Scientist: How does a small protein grip a surface that mixes exposed strand edges, greasy side chains and loops with charged and polar groups? That is the problem posed by this site on a small secreted protein from Sordariomycetes fungi.

The target sequence is MISTILYILLLQAVAQVQGVPLNVTALSSRDGISVIQCWQLAAIPEEARSAMNYDLGEMEKASWSIIQPRTTVGEAWAPRFQLTMVLNGLIRVTSPAPVPNGSSSTPSPAAGSMAAGGPEVTHTAYLMPGTVVSSMVIAADTKAVSTIRGHFTEFPSDEPTVLVQIPFQGDRAPEHKVLYDGQCRSV

The starting minibinder is MKFEIDLSDFDPDQLKVLKKMKSKLKSSDDDDEVVITIDVDNMPDYSEEKKELIKEIIEKLLE

Backbone model:
Amino acid sequence: MISTILYILLLQAVAQVQGVPLNVTALSSRDGISVIQCWQLAAIPEEARSAMNYDLGEMEKASWSIIQPRTTVGEAWAPRFQLTMVLNGLIRVTSPAPVPNGSSSTPSPAAGSMAAGGPEVTHTAYLMPGTVVSSMVIAADTKAVSTIRGHFTEFPSDEPTVLVQIPFQGDRAPEHKVLYDGQCRSV
Amino acid sequence: MKFEIDLSDFDPDQLKVLKKMKSKLKSSDDDDEVVITIDVDNMPDYSEEKKELIKEIIEKLLE
């Protein structure tokens, strides 16, 4: 009797810590070309301190980045495997379509990175503060893995875009499962 | 400089934030243009919430 009651209480406690997995939009690589993916992180949800908590792992030094309004970066790569959080402004990120073998290594920004005869954009992601799923991105498309094409970044807001960028310790992204291509969607 | 923002790429939670943003998405300067677009061919596939939010954003831009 006492063992059965304790077992039932333990089952209820375990059920109370169950939560939904955390999904995070990621810049990743497929066949040397940057792609946008929705990642389900392997982090075990933990209910504590009036929140559902997700351990994102060990981090290196954070940086505070301020981008001028109405800025176009063009083709870019993640400098490190890193977390990026958006505190102000708006980011438009696009991934290229796969490039056929023998394509020029100089798809020109001057000719438009999305010219009709060249690679097509496969996905577009928008990142902005004040959302549950669109205020953060994991950048994992370093030049070492996206050897052919990077992603493209624009900052279309008339206000500065403010980021916190935090490399993951150990030069690796969090353990995850790829759910689908494109930005994570709410519900 | 030209920037394209396609409302078709936003989900409803993003559209709610976009609707409330203080920043102007319309340039008042010919040197900086922000083009707001929507894919009308896929409109039947949008949720009713998404359609309503897009309509509200367009109305706000026309104010």

Colleague: Every structure and outcome here comes from computation, not from measured affinity. The binder has 63 residues, and all residues we mention from 70 upward belong to the target. The binder starts with its first strand along Arg92, Tyr126 and Pro156, and its first helix against Met128. Each mutant is compared with the parent sequence, the best design up to that point.

Scientist: What does Asp13→Glu/Met21→Arg/Lys24→Tyr do, in the first helix and the following loop?

Colleague: It ranks better and becomes the parent sequence. Asp13 hydrogen-bonds to the target's Ser186, whereas the longer Glu reaches the backbone of Val132 and Val133. Met21 only grazes the target, but Arg hydrogen-bonds to Asn88 and pairs with Glu159. Tyr24 trades lysine's backbone hydrogen bonds for bonds to Asn88 and Gly89, and packs against Met128 and Pro129. Any of these replacements could contribute.

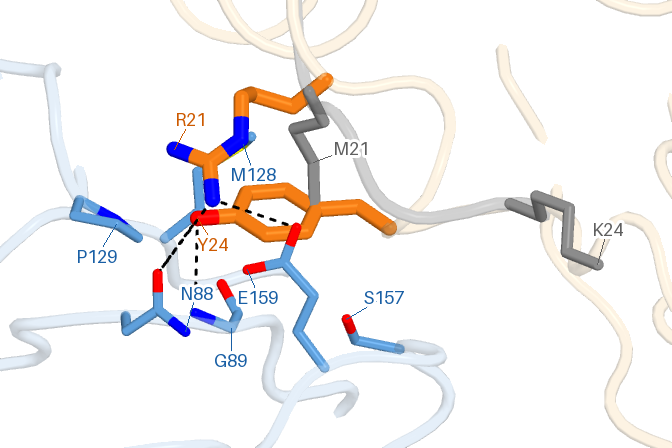
Lys24→Tyr and Met21→Arg near Asn88, Met128 and Glu159, with old side chains gray, new ones orange and target residues blue. Only one of the repeated predictions is pictured each time, with dashes for its possible hydrogen bonds; the text counts only contacts that most of the models share.

Scientist: And Ile57→Leu, in the second helix?

Colleague: Predicted affinity is higher, so Leu57 is carried forward. Neither side chain makes steady contact with the target. Elsewhere, the binder's Asp31 gains a salt bridge to Arg70 and Ser23 a hydrogen bond to Ser157. Leucine suits helices better than isoleucine, so I infer an indirect effect through the fold.

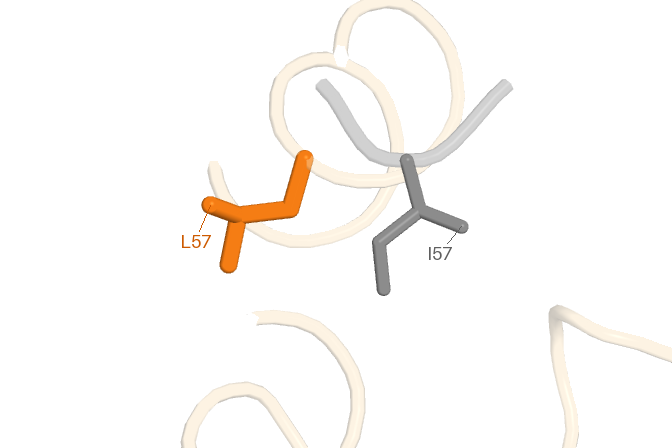
Ile57→Leu, with no target residue close enough to draw.

Scientist: What about Glu4→Asp/Glu13→Phe, in the first strand and first helix?

Colleague: That ranks worse. Asp4 preserves the backbone hydrogen bond to Arg92. Phe13 touches Ser186 but cannot hydrogen-bond to the Val132 and Val133 backbone, which seems the likelier cost.

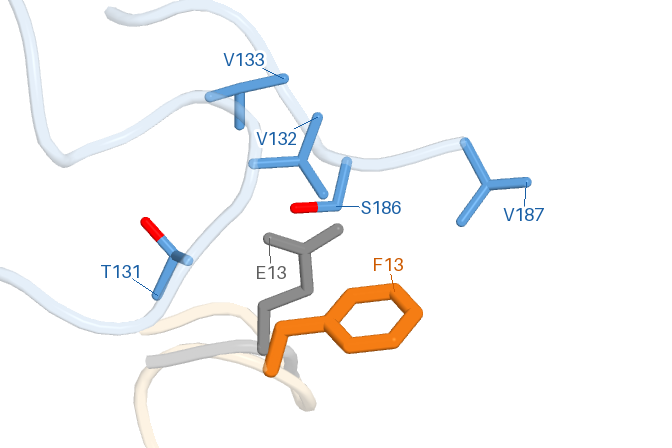
Glu13→Phe beside the target's Val132, Val133 and Ser186.

Scientist: How does Glu13→Ile/Lys26→Glu fare?

Colleague: Predicted binding is much weaker. Ile13 packs against Thr131 and Ser186 without glutamate's hydrogen bonds. In the binder's loop, Glu26 gains a backbone hydrogen bond to Arg70, which lysine only brushes, while Arg21 loses its salt bridge. The two replacements cannot be separated here.

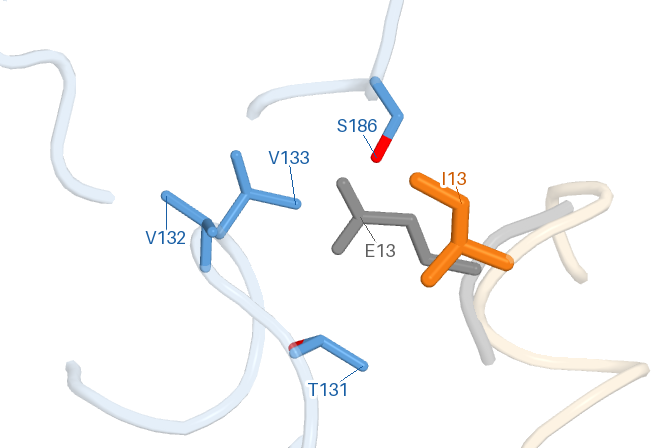
Glu13→Ile near the target's Thr131, Val133 and Ser186.

Scientist: And Glu13→Leu alone?

Colleague: It is computed to be unfavorable. Leucine still rests on Thr131 and Ser186, but the bonds to Val132 and Val133 disappear. This isolates position 13, and suggests that the target's loop wants an acceptor for its backbone NH groups more than hydrophobic cover.

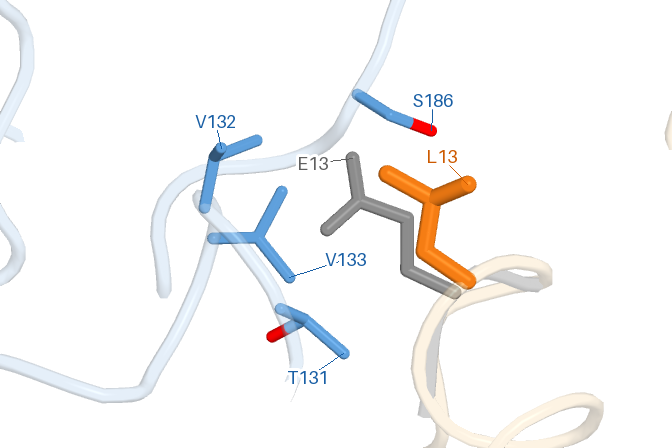
Glu13→Leu beside the target's Thr131, Val132 and Val133.

Scientist: What happens with Arg21→Ile, just past the first helix?

Colleague: It ranks far worse, and no reliable binding pose emerges. Isoleucine cannot reproduce arginine's salt bridge to Glu159. Yet the starting design binds in the model with an uncharged Met here, so isoleucine's branched shape may also disturb the loop.

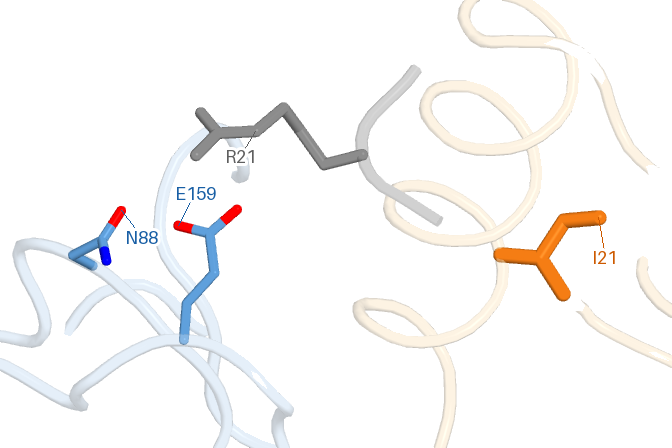
Arg21→Ile laid onto the parent's pose, near Asn88 and Glu159.

Scientist: What of Asp11→Asn/Lys26→Gln/Tyr46→Gln, all in loops?

Colleague: Predicted affinity is lower. Asp11 hydrogen-bonds to both the side chain and backbone of Ser186, and neutral Asn retains neither bond. Gln46 gives up tyrosine's packing on Arg185, while position 26 stays marginal. The grip on the target's C-terminal tail appears to loosen, though no replacement can be singled out.

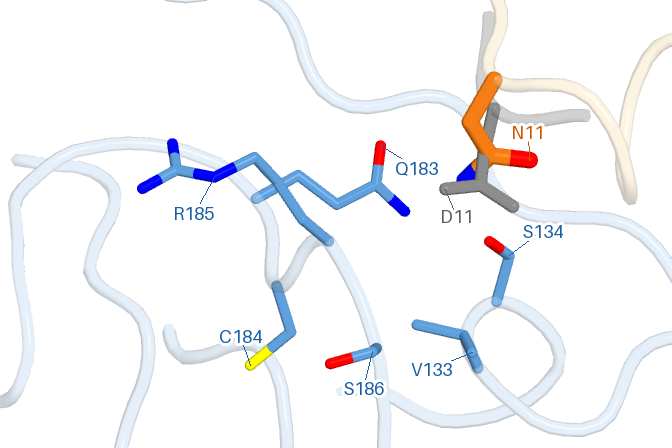
Asp11→Asn near the target's Ser134, Cys184 and Ser186.

Scientist: How about Glu4→Asp/Val17→Ile/Ser23→Glu?

Colleague: The combination is predicted to destabilize the complex greatly. Asp4 keeps its backbone bond, and Ile17, in the first helix, packs on Met128 and Gly130 as valine does. In the loop, Ser23 hydrogen-bonds to Glu159, whereas Glu23 puts a negative charge beside it, and Arg21's salt bridge vanishes. Repulsion is plausible, but not isolated.

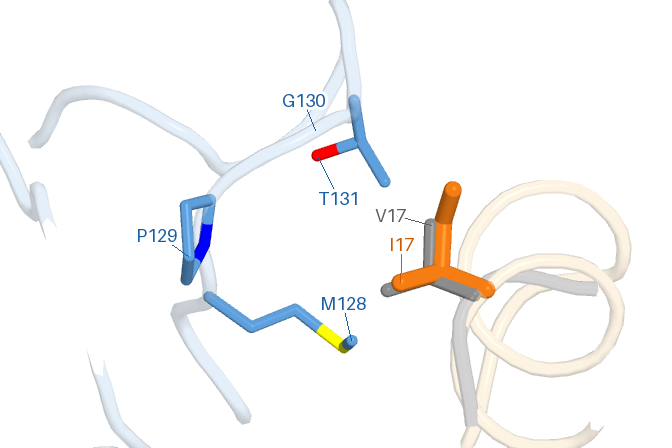
Val17→Ile beside the target's Met128 and Gly130.

Scientist: And Lys2→Ile, near the binder's N-terminus?

Colleague: Predicted binding is far weaker, with no trustworthy pose. Lys2 has no lasting contact with the target, so the contacts do not explain this result.

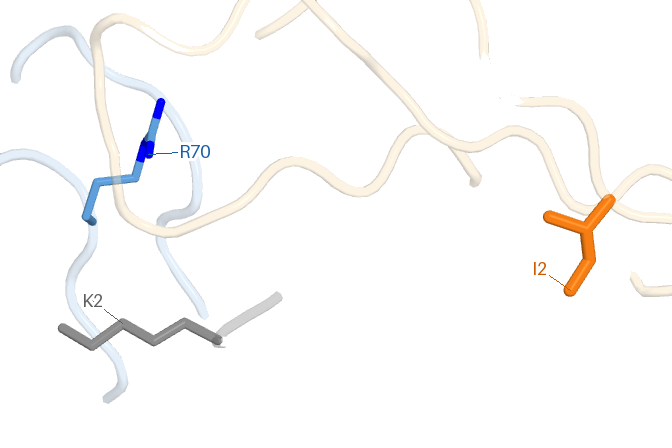
Lys2→Ile laid onto the parent's pose, near Arg70.

Scientist: What does Ile5→Pro do within the first strand?

Colleague: It is computed to be strongly unfavorable. Isoleucine packs against Tyr126 and Pro156, while proline just skims Tyr126. The binder's Phe3 also leaves Arg70, Thr71 and Glu154. Proline lacks a backbone NH and fits strands poorly, so it probably distorts this segment as well as removing packing.

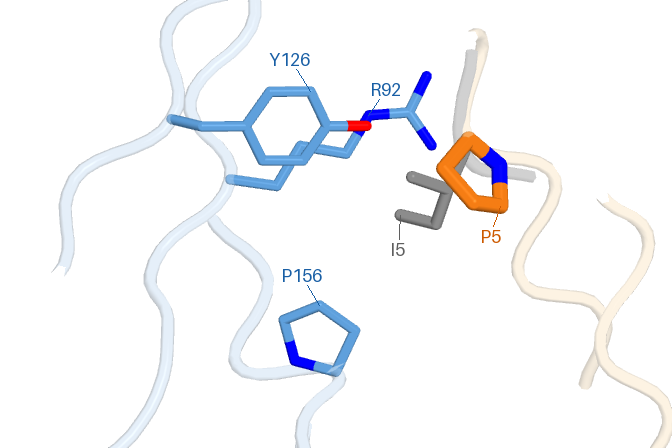
Ile5→Pro near the target's Tyr126 and Pro156.

Scientist: What about Leu18→Tyr, in the first helix?

Colleague: This mutant ranks far worse and yields no dependable pose. Leucine sits against Met128. A larger, rigid ring with a hydroxyl may not fit there, although that is only an inference.

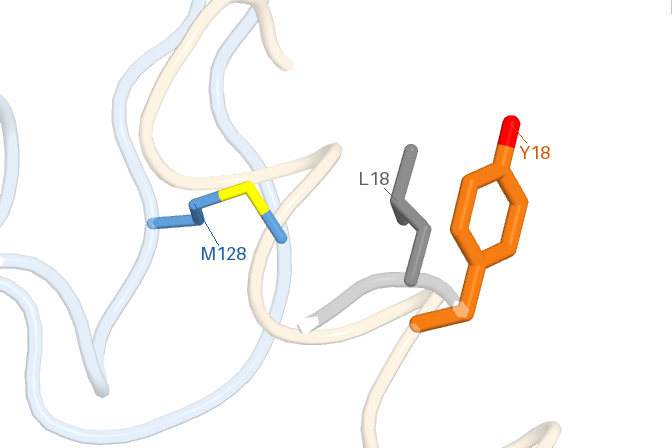
Leu18→Tyr laid onto the parent's pose, beside Met128.

Scientist: And Ile5→Lys?

Colleague: Predicted affinity is much lower. Lysine still touches Pro156 but loses Tyr126, and Phe3 slips off Thr71. Together with the proline mutant, this suggests that position 5 needs a hydrophobic, strand-favoring side chain spanning Tyr126 and Pro156.

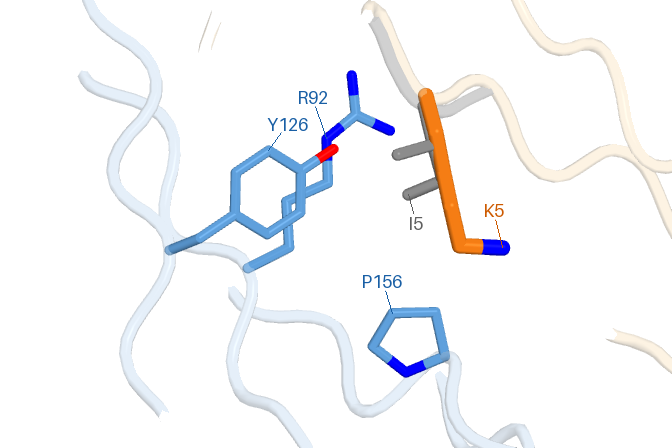
Ile5→Lys near the target's Arg92, Tyr126 and Pro156.

Scientist: How does Phe3→Ser/Glu4→Arg fare in that same strand?

Colleague: It ranks worse. Phenylalanine covers Arg70, Thr71, Glu154 and Pro156, while little serine hardly reaches Glu154. Arg4 maintains the backbone bond to Arg92, though it brings a like charge, and Asp31 loses its salt bridge. Lost packing, charge or both could be responsible.

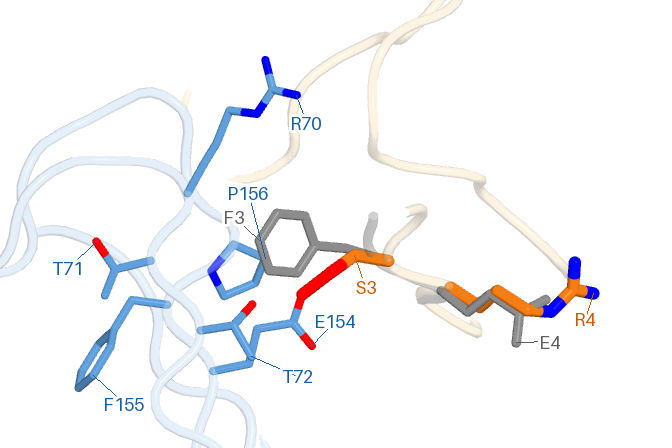
Phe3→Ser/Glu4→Arg near the target's Arg70, Thr71, Glu154 and Pro156.

Scientist: What about Asp9→Glu/Phe10→Tyr, in the loop before the first helix?

Colleague: Predicted binding is much weaker, and the pose becomes uncertain. Both original residues lie against Tyr126. The replacements look conservative, but an extra methylene or hydroxyl might crowd this patch. I cannot say which matters.

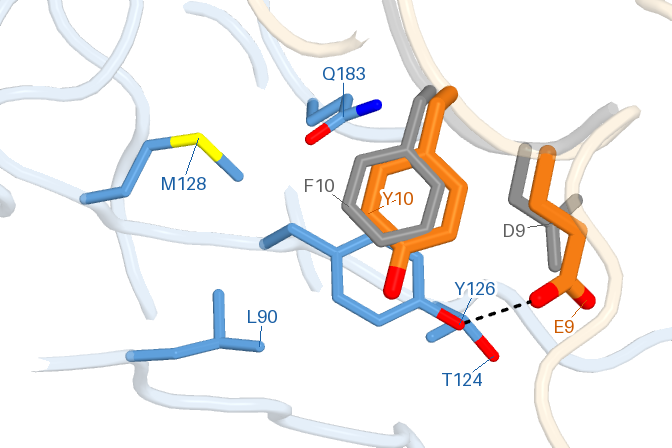
Asp9→Glu/Phe10→Tyr near the target's Leu90, Tyr126 and Met128.

Scientist: And Tyr24→Met/Asp31→Gln, in the loop between the first helix and second strand?

Colleague: The pair is computed to be unfavorable. Met24 keeps Met128 and makes backbone hydrogen bonds to Ser157 and Asp158, displacing those of Ser23. It loses tyrosine's bond to Asn88 and much of the ring's packing. Neutral Gln31 forfeits the salt bridge to Arg70, so either replacement may hurt.

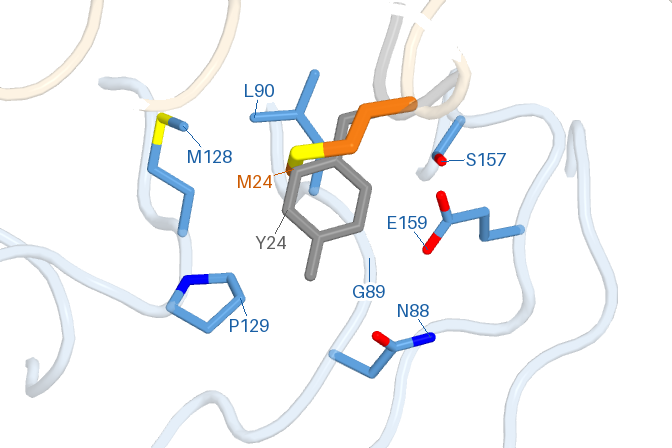
Tyr24→Met near the target's Asn88, Met128 and Ser157.

Scientist: What does Asp9→Leu/Lys19→Leu do?

Colleague: It is predicted to stabilize the complex and becomes the parent sequence. Asp9 touches Tyr126, while Leu9 packs on Thr124 as well. Phe10 gains Leu90 and Met128, and Glu4 forms a salt bridge with Arg92. A nonpolar side chain plausibly suits that aromatic patch better than a carboxylate. Position 19, in the first helix, has no steady target contact either way, but could act through the fold.

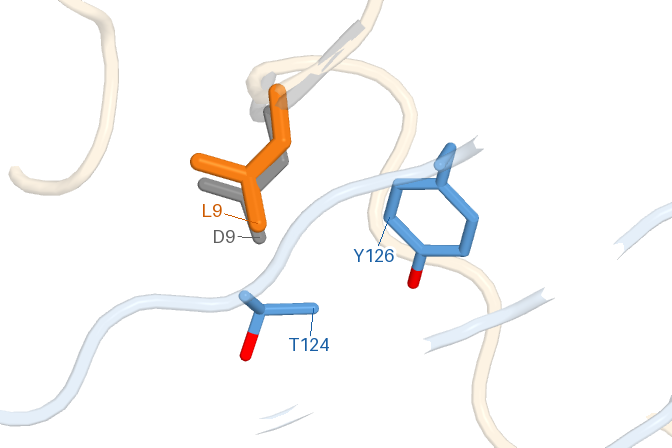
Asp9→Leu beside the target's Thr124 and Tyr126.

Scientist: And Asp11→Glu/Glu13→Lys/Lys50→Tyr?

Colleague: It ranks far worse. Glu11 retains the hydrogen bonds to Ser186, shifting its packing from Val133 to Arg185. Lys13 cannot accept bonds from the Val132 and Val133 backbone and scarcely contacts Thr131. In the second helix, Tyr50 loses lysine's bond to the Ser186 backbone. The result fits the other position 13 mutants, though all three replacements may contribute.

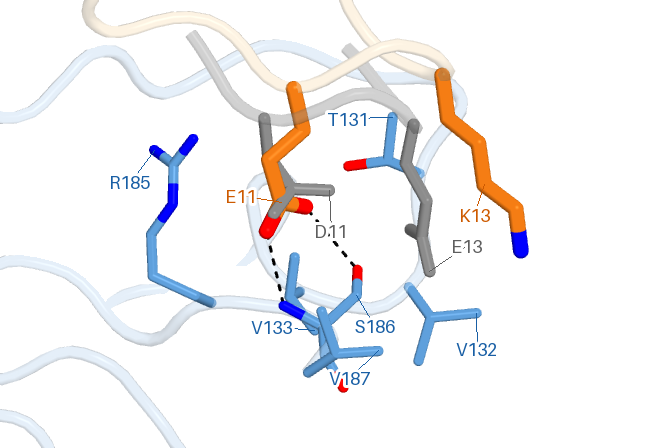
Asp11→Glu/Glu13→Lys near the target's Val132, Val133, Arg185 and Ser186.

Scientist: Which design comes out best overall?

Colleague: The one carrying Asp9→Leu/Asp13→Glu/Lys19→Leu/Met21→Arg/Lys24→Tyr/Ile57→Leu. It ranks far better than the start, and its interface is predicted with confidence.

Its sequence is MKFEIDLSLFDPEQLKVLLKRKSYLKSSDDDDEVVITIDVDNMPDYSEEKKELIKELIEKLLE

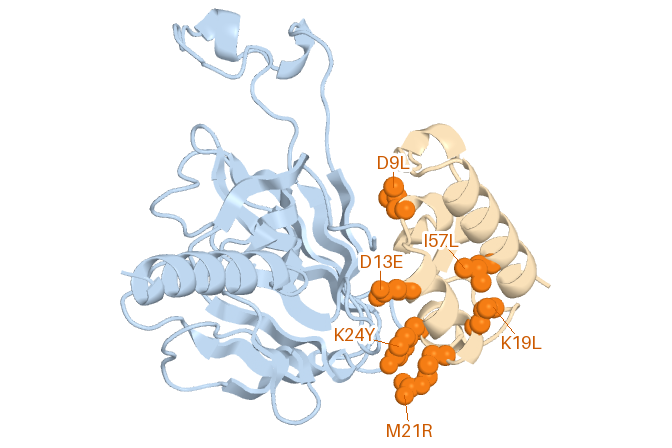
The whole final complex, with the target pale blue, the binder pale orange and side chains that differ from the start as orange spheres.

Scientist: So what does this target want from a binder?

Colleague: The predictions favor a hydrophobic center with polar anchors around it. The binder's first strand makes backbone hydrogen bonds to Arg92 and Tyr126, with aromatic Phe3 and branched Ile5 lying on Pro156. Leu9, Phe10, Val17 and Leu18 cover the patch around Tyr126 and Met128, where Gln14 adds hydrogen bonds.

At one edge, Glu13 accepts bonds from the Val132 and Val133 backbone, and Asp11 and Lys50 hold Ser186. At the other, Tyr24 combines ring packing with a bond to Asn88, and Ser23 bonds to Glu159. Acidic Glu4 and Asp31 meet Arg92 and Arg70. Arg21 is favored over isoleucine, although its salt bridge is not a steady contact in the final model.

The single replacements argue against proline or lysine at 5, leucine at 13, tyrosine at 18, and isoleucine at 2 or 21. Less directly, the combined mutants warn against losing the carboxylate at 11, shrinking Phe3, or placing a negative charge beside the target's Glu159.